The target is the cyanophage baseplate Pam3 plug gp18 domain-containing protein.

Target sequence: MALLEIPLRAEPSQALSLVLGGQDVTLRLFTRDMDDRPRLYCDLMASGVWVWRGRLCHNGQGLKLYDYLPFEGDLVFVDMQADADPQWSGLGDRWRLVWGTDADWAALLADKEEA

Starting nanobody, numbered sequentially along its chain: QLQLVESGGGLVQAGGSLRLSCTASGFSGIMGWFRQGPGKEREFVASIRADGVLTYYADSVKGRFTISRDNAKNTLYLQMNSLKSEDTAVYYCAAQKSRRIVGFADESKYGYWGKGTRVTVSS

Predicted starting complex, target first:
Amino acid sequence: MALLEIPLRAEPSQALSLVLGGQDVTLRLFTRDMDDRPRLYCDLMASGVWVWRGRLCHNGQGLKLYDYLPFEGDLVFVDMQADADPQWSGLGDRWRLVWGTDADWAALLADKEEA
Amino acid sequence: QLQLVESGGGLVQAGGSLRLSCTASGFSGIMGWFRQGPGKEREFVASIRADGVLTYYADSVKGRFTISRDNAKNTLYLQMNSLKSEDTAVYYCAAQKSRRIVGFADESKYGYWGKGTRVTVSS
Repeated sequence: MALLEIPLRAEPSQALSLVLGGQDVTLRLFTRDMDDRPRLYCDLMASGVWVWRGRLCHNGQGLKLYDYLPFEGDLVFVDMQADADPQWSGLGDRWRLVWGTDADWAALLADKEEA
Repeated sequence: QLQLVESGGGLVQAGGSLRLSCTASGFSGIMGWFRQGPGKEREFVASIRADGVLTYYADSVKGRFTISRDNAKNTLYLQMNSLKSEDTAVYYCAAQKSRRIVGFADESKYGYWGKGTRVTVSS
């Protein structure tokens, strides 16, 4: 298992350039404060192609949504304290962003229980 | 069933160090340490995933305690440095049932618990 934590800052918007699984990735995170609470959204470019834009970030779900998208692996927000969707003020501490291969995520999300 | 056995507790002077160990009888993805001081509710100390990538610490122990895991030995460790009297407690090893990777500090997500090991920090 080879999960990678993406180093985030606690900022309402940020952009990062990094290499994930041999892929050149540009990750943009931005906050919309339209409703009664701020919500975090994500854009991802991989290997020179925008894979998605404006993806609402939910805790514990892969951001890719569709296996056919041209991005190897997936990104998942992890709430270290509870099970709430990420807020910009807690990025990098309460909420960590983690990349893993599809095999890594399949093994984790299908977790075995000891009988 | 997963069984957890703590060891390494004892009496130590303030400013000193102690290492707790927890031997697990089986696999768990997320393990952690909790503690209960005299007259207090049990509180989160530190947590780690099996791969060692994700760790999380209570603010009260950041920089002083280090959680680690030796998967070959099925052993979880808590290295406690710069100990203070406030660290006096019964320390519990705990593990989550294998599920989603959330709630590292959420006591309700931990289904397996050890009996605890007592740590007393004297001034």

All structures and binding outcomes described here are computed, and none is measured.

## Trial 1: Y56L

Y56L is flagged for a predicted loss of affinity relative to the starting nanobody, which remains the working design. Binder Y56 rests against target M80 and Q81 and hydrogen bonds to Q81. With leucine, no reliable complex emerges. Its side chain has neither ring nor hydroxyl, so both packing and hydrogen bonding may suffer.

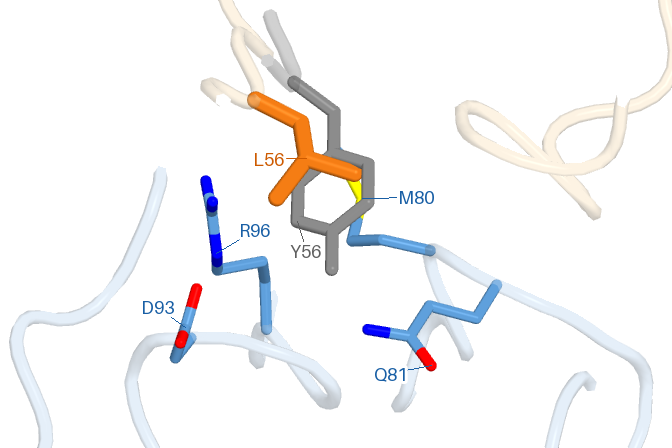
Y56L near target M80, Q81, D93 and R96, with the old side chain gray, the new one orange and target residues blue. Each close-up shows one of several predicted models, with close polar atoms joined by dashes; some don't hold up in repeat predictions, and the text doesn't count them.

## Trial 2: D51Y

The binder carrying D51Y is predicted to bind less well than the working design and is set aside. Binder D51 only grazes target L3, and the tyrosine variant cannot be placed with confidence. So faint a contact does not explain the loss.

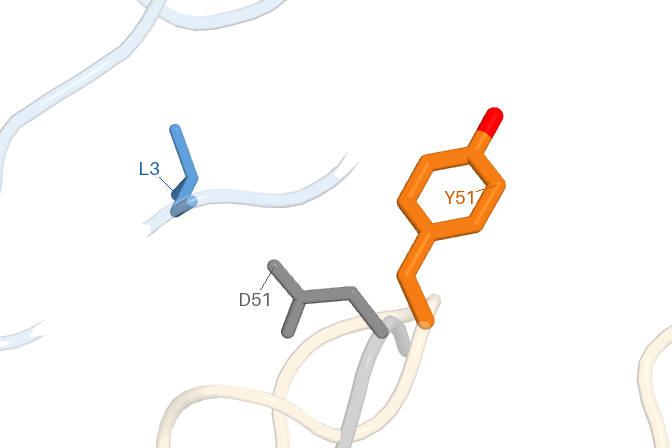
D51Y beside target L3.

## Trial 3: I101L

Should the binder carry I101L, its affinity is expected to rise, so the substitution is kept. Isoleucine packs against target V78 and W105; leucine retains both and also reaches L108. Moving the branch farther from the backbone probably suits this hydrophobic patch. Meanwhile, binder R49 loses its packing against target L108, and binder R99 gains packing and a salt bridge with target D111.

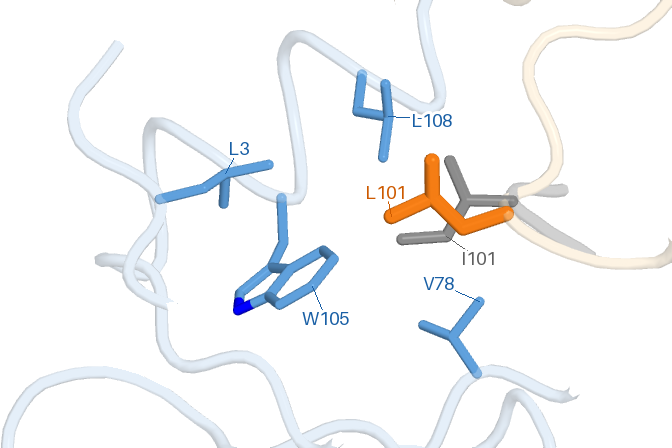
I101L among target L3, V78, W105 and L108.

## Trial 4: F104V

Swapping in F104V is predicted to leave a far weaker binder, so phenylalanine stays. Its ring lies against target V78 and M80, whereas the valine variant has no dependable pose. Valine is also hydrophobic, but is probably too short to cover this surface.

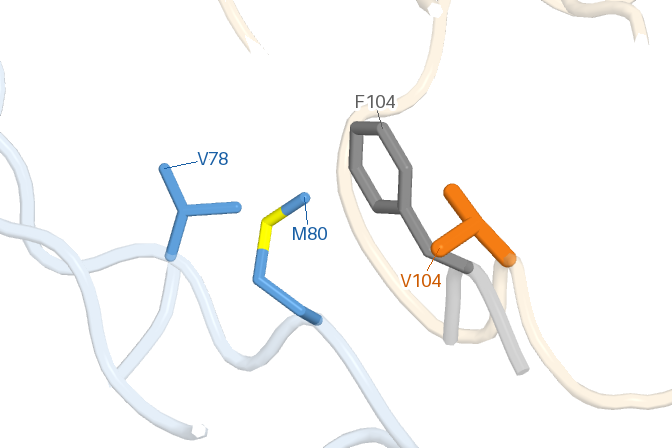
F104V beside target V78 and M80.

## Trial 5: R99W

Introducing R99W sharply lowers predicted binding, and arginine is retained. Tryptophan touches target D111 and K112 but cannot form arginine's salt bridge to D111. Binder V102 also gains contact with target D83. The added packing apparently cannot compensate for putting a rigid, neutral ring where a flexible, polar side chain meets a charged loop.

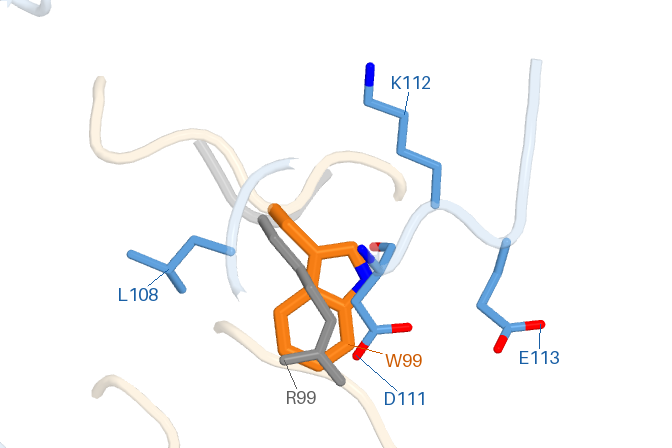
R99W near target L108, D111, K112 and E113.

## Trial 6: A105W

A105W is flagged for a large predicted loss of affinity and is dropped. Binder A105 makes a backbone-to-backbone hydrogen bond with target M80; with tryptophan, the binder's placement becomes uncertain. Backbones this close may leave little room for a bulky side chain.

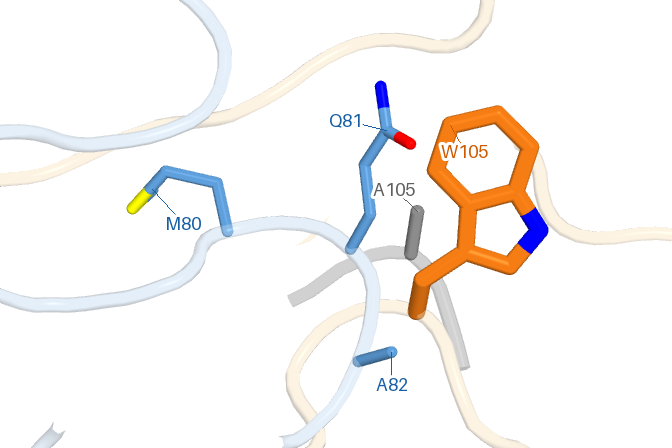
A105W near target M80, Q81 and A82.

## Trial 7: S28H

The binder carrying S28H roughly matches the working design in predicted binding. Neither serine nor histidine makes a lasting contact with the target, which probably accounts for the tolerance. The working design keeps serine.

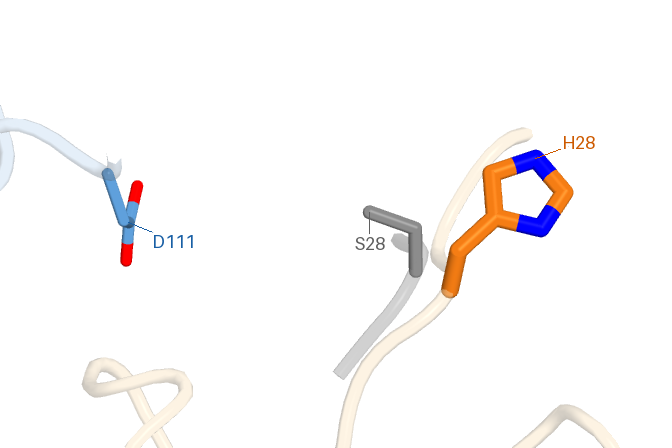
S28H with target D111.

## Trial 8: R49S

With R49S, the binder's affinity is expected to rise, and the substitution is carried forward. Arginine only brushes target M1, L3 and L108, and serine has no persistent contact. Elsewhere, binder D51 gains a hydrogen bond to the backbone of target L3, and binder V102 meets target D83. Removing a long, poorly engaged side chain may let the surfaces settle together. Binder R99 loses its salt bridge to target D111, so that bridge alone is unlikely to explain the value of R99.

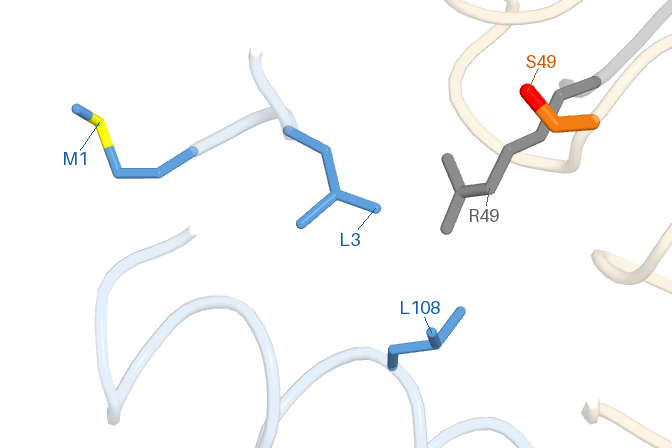
R49S near target M1, L3 and L108.

## Trial 9: G29I

Swapping in G29I is predicted to give a stronger binder, which becomes the working design. Glycine makes no steady contact, whereas isoleucine reaches L108 on a target helix, plausibly burying more hydrophobic surface. Binder R99 also gains a hydrogen bond to the backbone of target L109, while binder L54 loses contact with target M80.

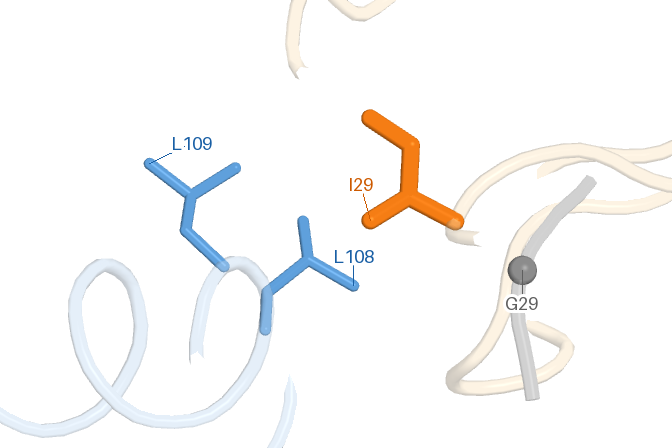
G29I beside target L108 and L109.

## Trial 10: Y56K

Introducing Y56K lowers predicted binding, so tyrosine stays. Lysine still lies against target M80 but loses the packing and hydrogen bond with Q81. Binder L54 trades target E5 for M80, and binder R100 gains a hydrogen bond to the backbone of target N59. Together with Y56L, this suggests that the position needs tyrosine's ability to engage both M80 and Q81.

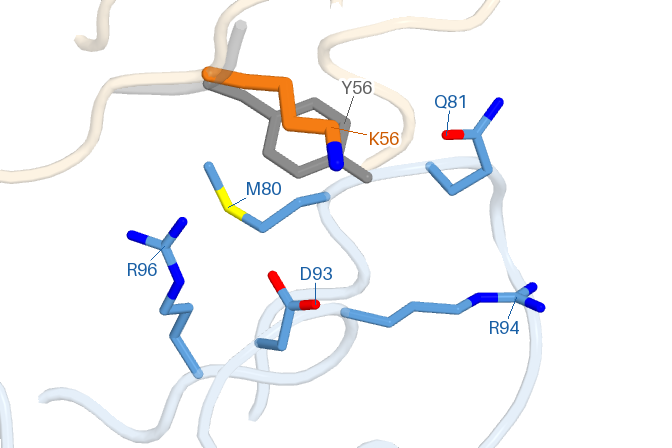
Y56K near target M80, Q81, D93, R94 and R96.

## Trial 11: F104I

F104I is flagged for a steep fall in predicted affinity and is discarded. Isoleucine preserves the packing and backbone hydrogen bond with target M80 but no longer reaches V78, consistent with a need for the ring's span. Nearby contacts also rearrange: binder D51 shifts its packing from target A2 to L3, and binder L54 from target E5 to M80.

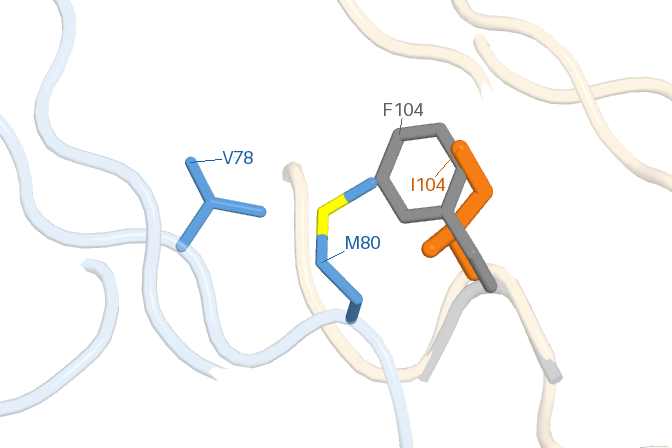
F104I beside target V78 and M80.

## Trial 12: D51I

The binder carrying D51I underperforms the working design in modelled binding and is not kept. Aspartate now sits against target A2 and L108 and hydrogen bonds to the backbone of L3. Isoleucine instead packs against target M1 and L3, and its inability to accept that bond may explain the decline. Binder V53 also loses contact with target L3, and binder R99 its bond to target L109.

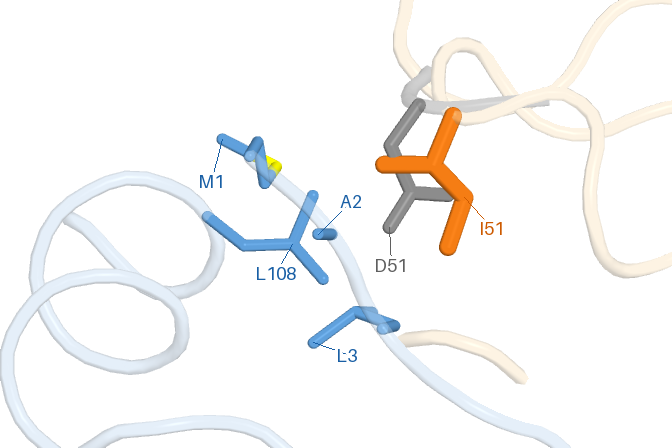
D51I among target M1, A2, L3 and L108.

## Trial 13: D51E

Should the binder carry D51E, its affinity is expected to fall, so aspartate remains. Glutamate keeps the charge but merely skims target L3 and L108, without the bond to the L3 backbone. Binder R99 moves its hydrogen bond from the backbone of target L109 to that of L108. Charge alone appears insufficient, and aspartate's shorter reach probably matters.

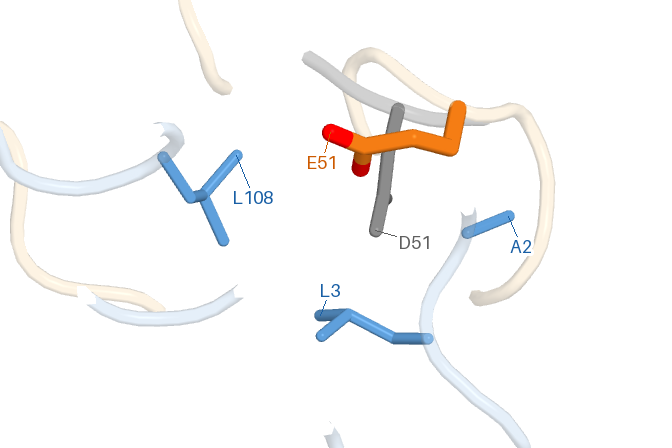
D51E near target A2, L3 and L108.

## Trial 14: F104Y

Swapping in F104Y is predicted to leave a far weaker binder, and the working design is unchanged. Tyrosine keeps the packing against target V78 and M80 and the backbone bond to M80. Binder L54 even gains contact with target M80, and binder R99 a bond to the backbone of target A110. These contacts do not explain the loss, though burying a hydroxyl against hydrophobic residues could be costly.

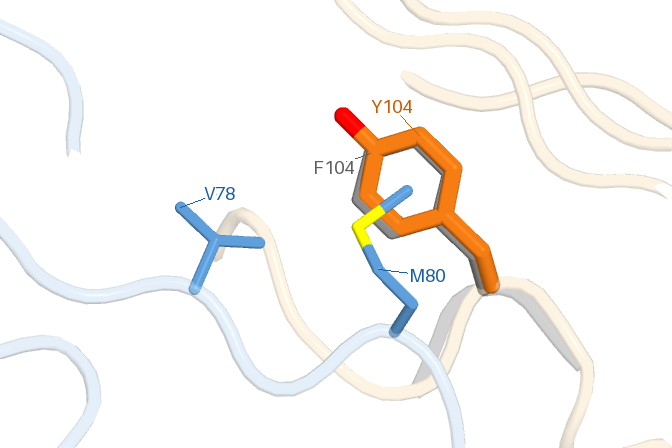
F104Y beside target V78 and M80.

## Trial 15: L101N

Introducing L101N greatly lowers predicted binding, so leucine stays. Asparagine gives up the packing against target V78, W105 and L108 and only grazes D83. The binder shifts, its L54 leaving target E5 and V78 and its R99 losing the bond to target L109. Although similar to leucine in size, asparagine seems too polar to anchor this patch.

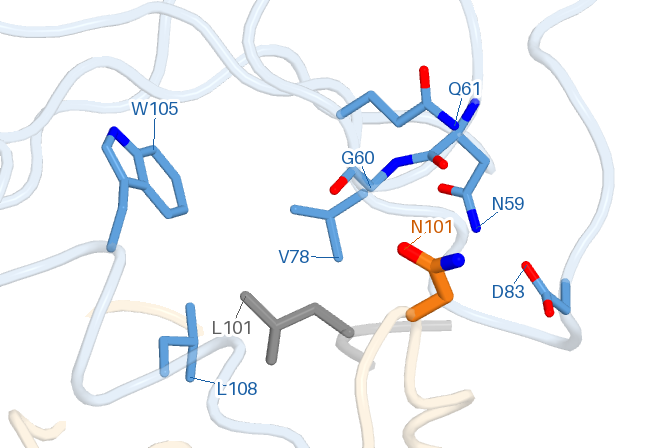
L101N with target residues including V78, D83, W105 and L108.

## Trial 16: T55R

T55R is predicted to make little difference to affinity and is not adopted. Threonine's backbone hydrogen bond to target R96 gives way to glancing contacts with M80 and R96. Binder L54, R99 and L101 also lose interactions with target E5, L109 and L108, respectively. The contacts do not explain why the outcome holds steady, a caution against treating any one of them as essential.

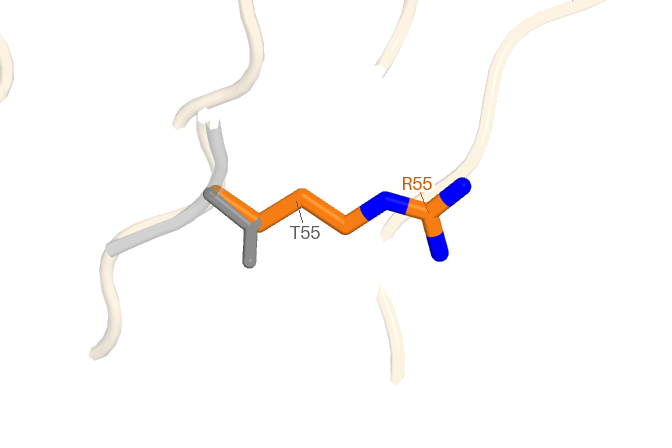
T55R, with no target residue close enough to be drawn.

## Trial 17: G103P

The binder carrying G103P falls far below the working design in predicted binding, and glycine is retained. Glycine hydrogen bonds through its backbone to the backbones of target D79 and A82; proline replaces these bonds with packing against Q81 and A82. Proline lacks an amide hydrogen and restricts the chain, which probably breaks the pairing. Binder D51, L54 and R99 also lose interactions with target A2, V78 and L109, respectively.

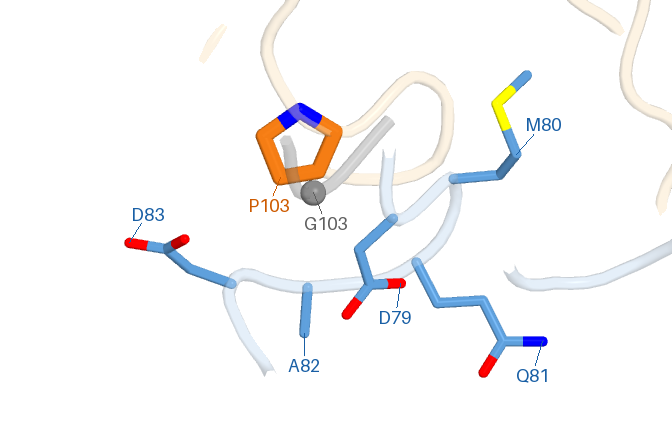
G103P alongside target D79, M80, Q81, A82 and D83.

## The resulting design

The best design of the series carries G29I/R49S/I101L and is predicted to bind far better than the starting nanobody.

Final sequence: QLQLVESGGGLVQAGGSLRLSCTASGFSIIMGWFRQGPGKEREFVASISADGVLTYYADSVKGRFTISRDNAKNTLYLQMNSLKSEDTAVYYCAAQKSRRLVGFADESKYGYWGKGTRVTVSS

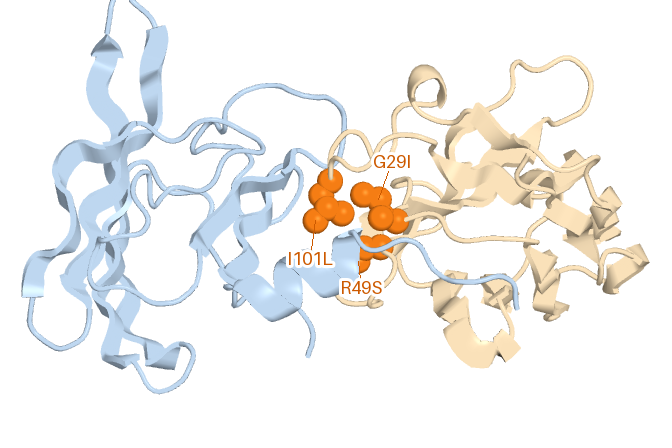
The final complex, with the target pale blue, the binder pale orange and the G29I/R49S/I101L side chains as orange spheres.

The predictions favor a binder whose residues 103 to 105 pair with the target backbone at D79, M80 and A82, with glycine at 103 and a small alanine at 105. Hydrophobic side chains of particular shapes surround this pairing: binder F104 against target V78 and M80, binder L101 against target V78, W105 and L108, and binder I29 against target L108.

Among the binder's polar positions, they favor tyrosine at 56 for target M80 and Q81, aspartate at 51 for the backbone of target L3, and arginine at 99 for target L109 and D111. A small serine is preferred to arginine at binder position 49, while S28H and T55R are tolerated without benefit.

On the binder, the predictions argue against proline at 103, tryptophan at 99 or 105, a polar amide at 101, and leucine or lysine at 56. Even D51E and F104Y lower predicted binding, so a close chemical relative is no safe replacement at these positions.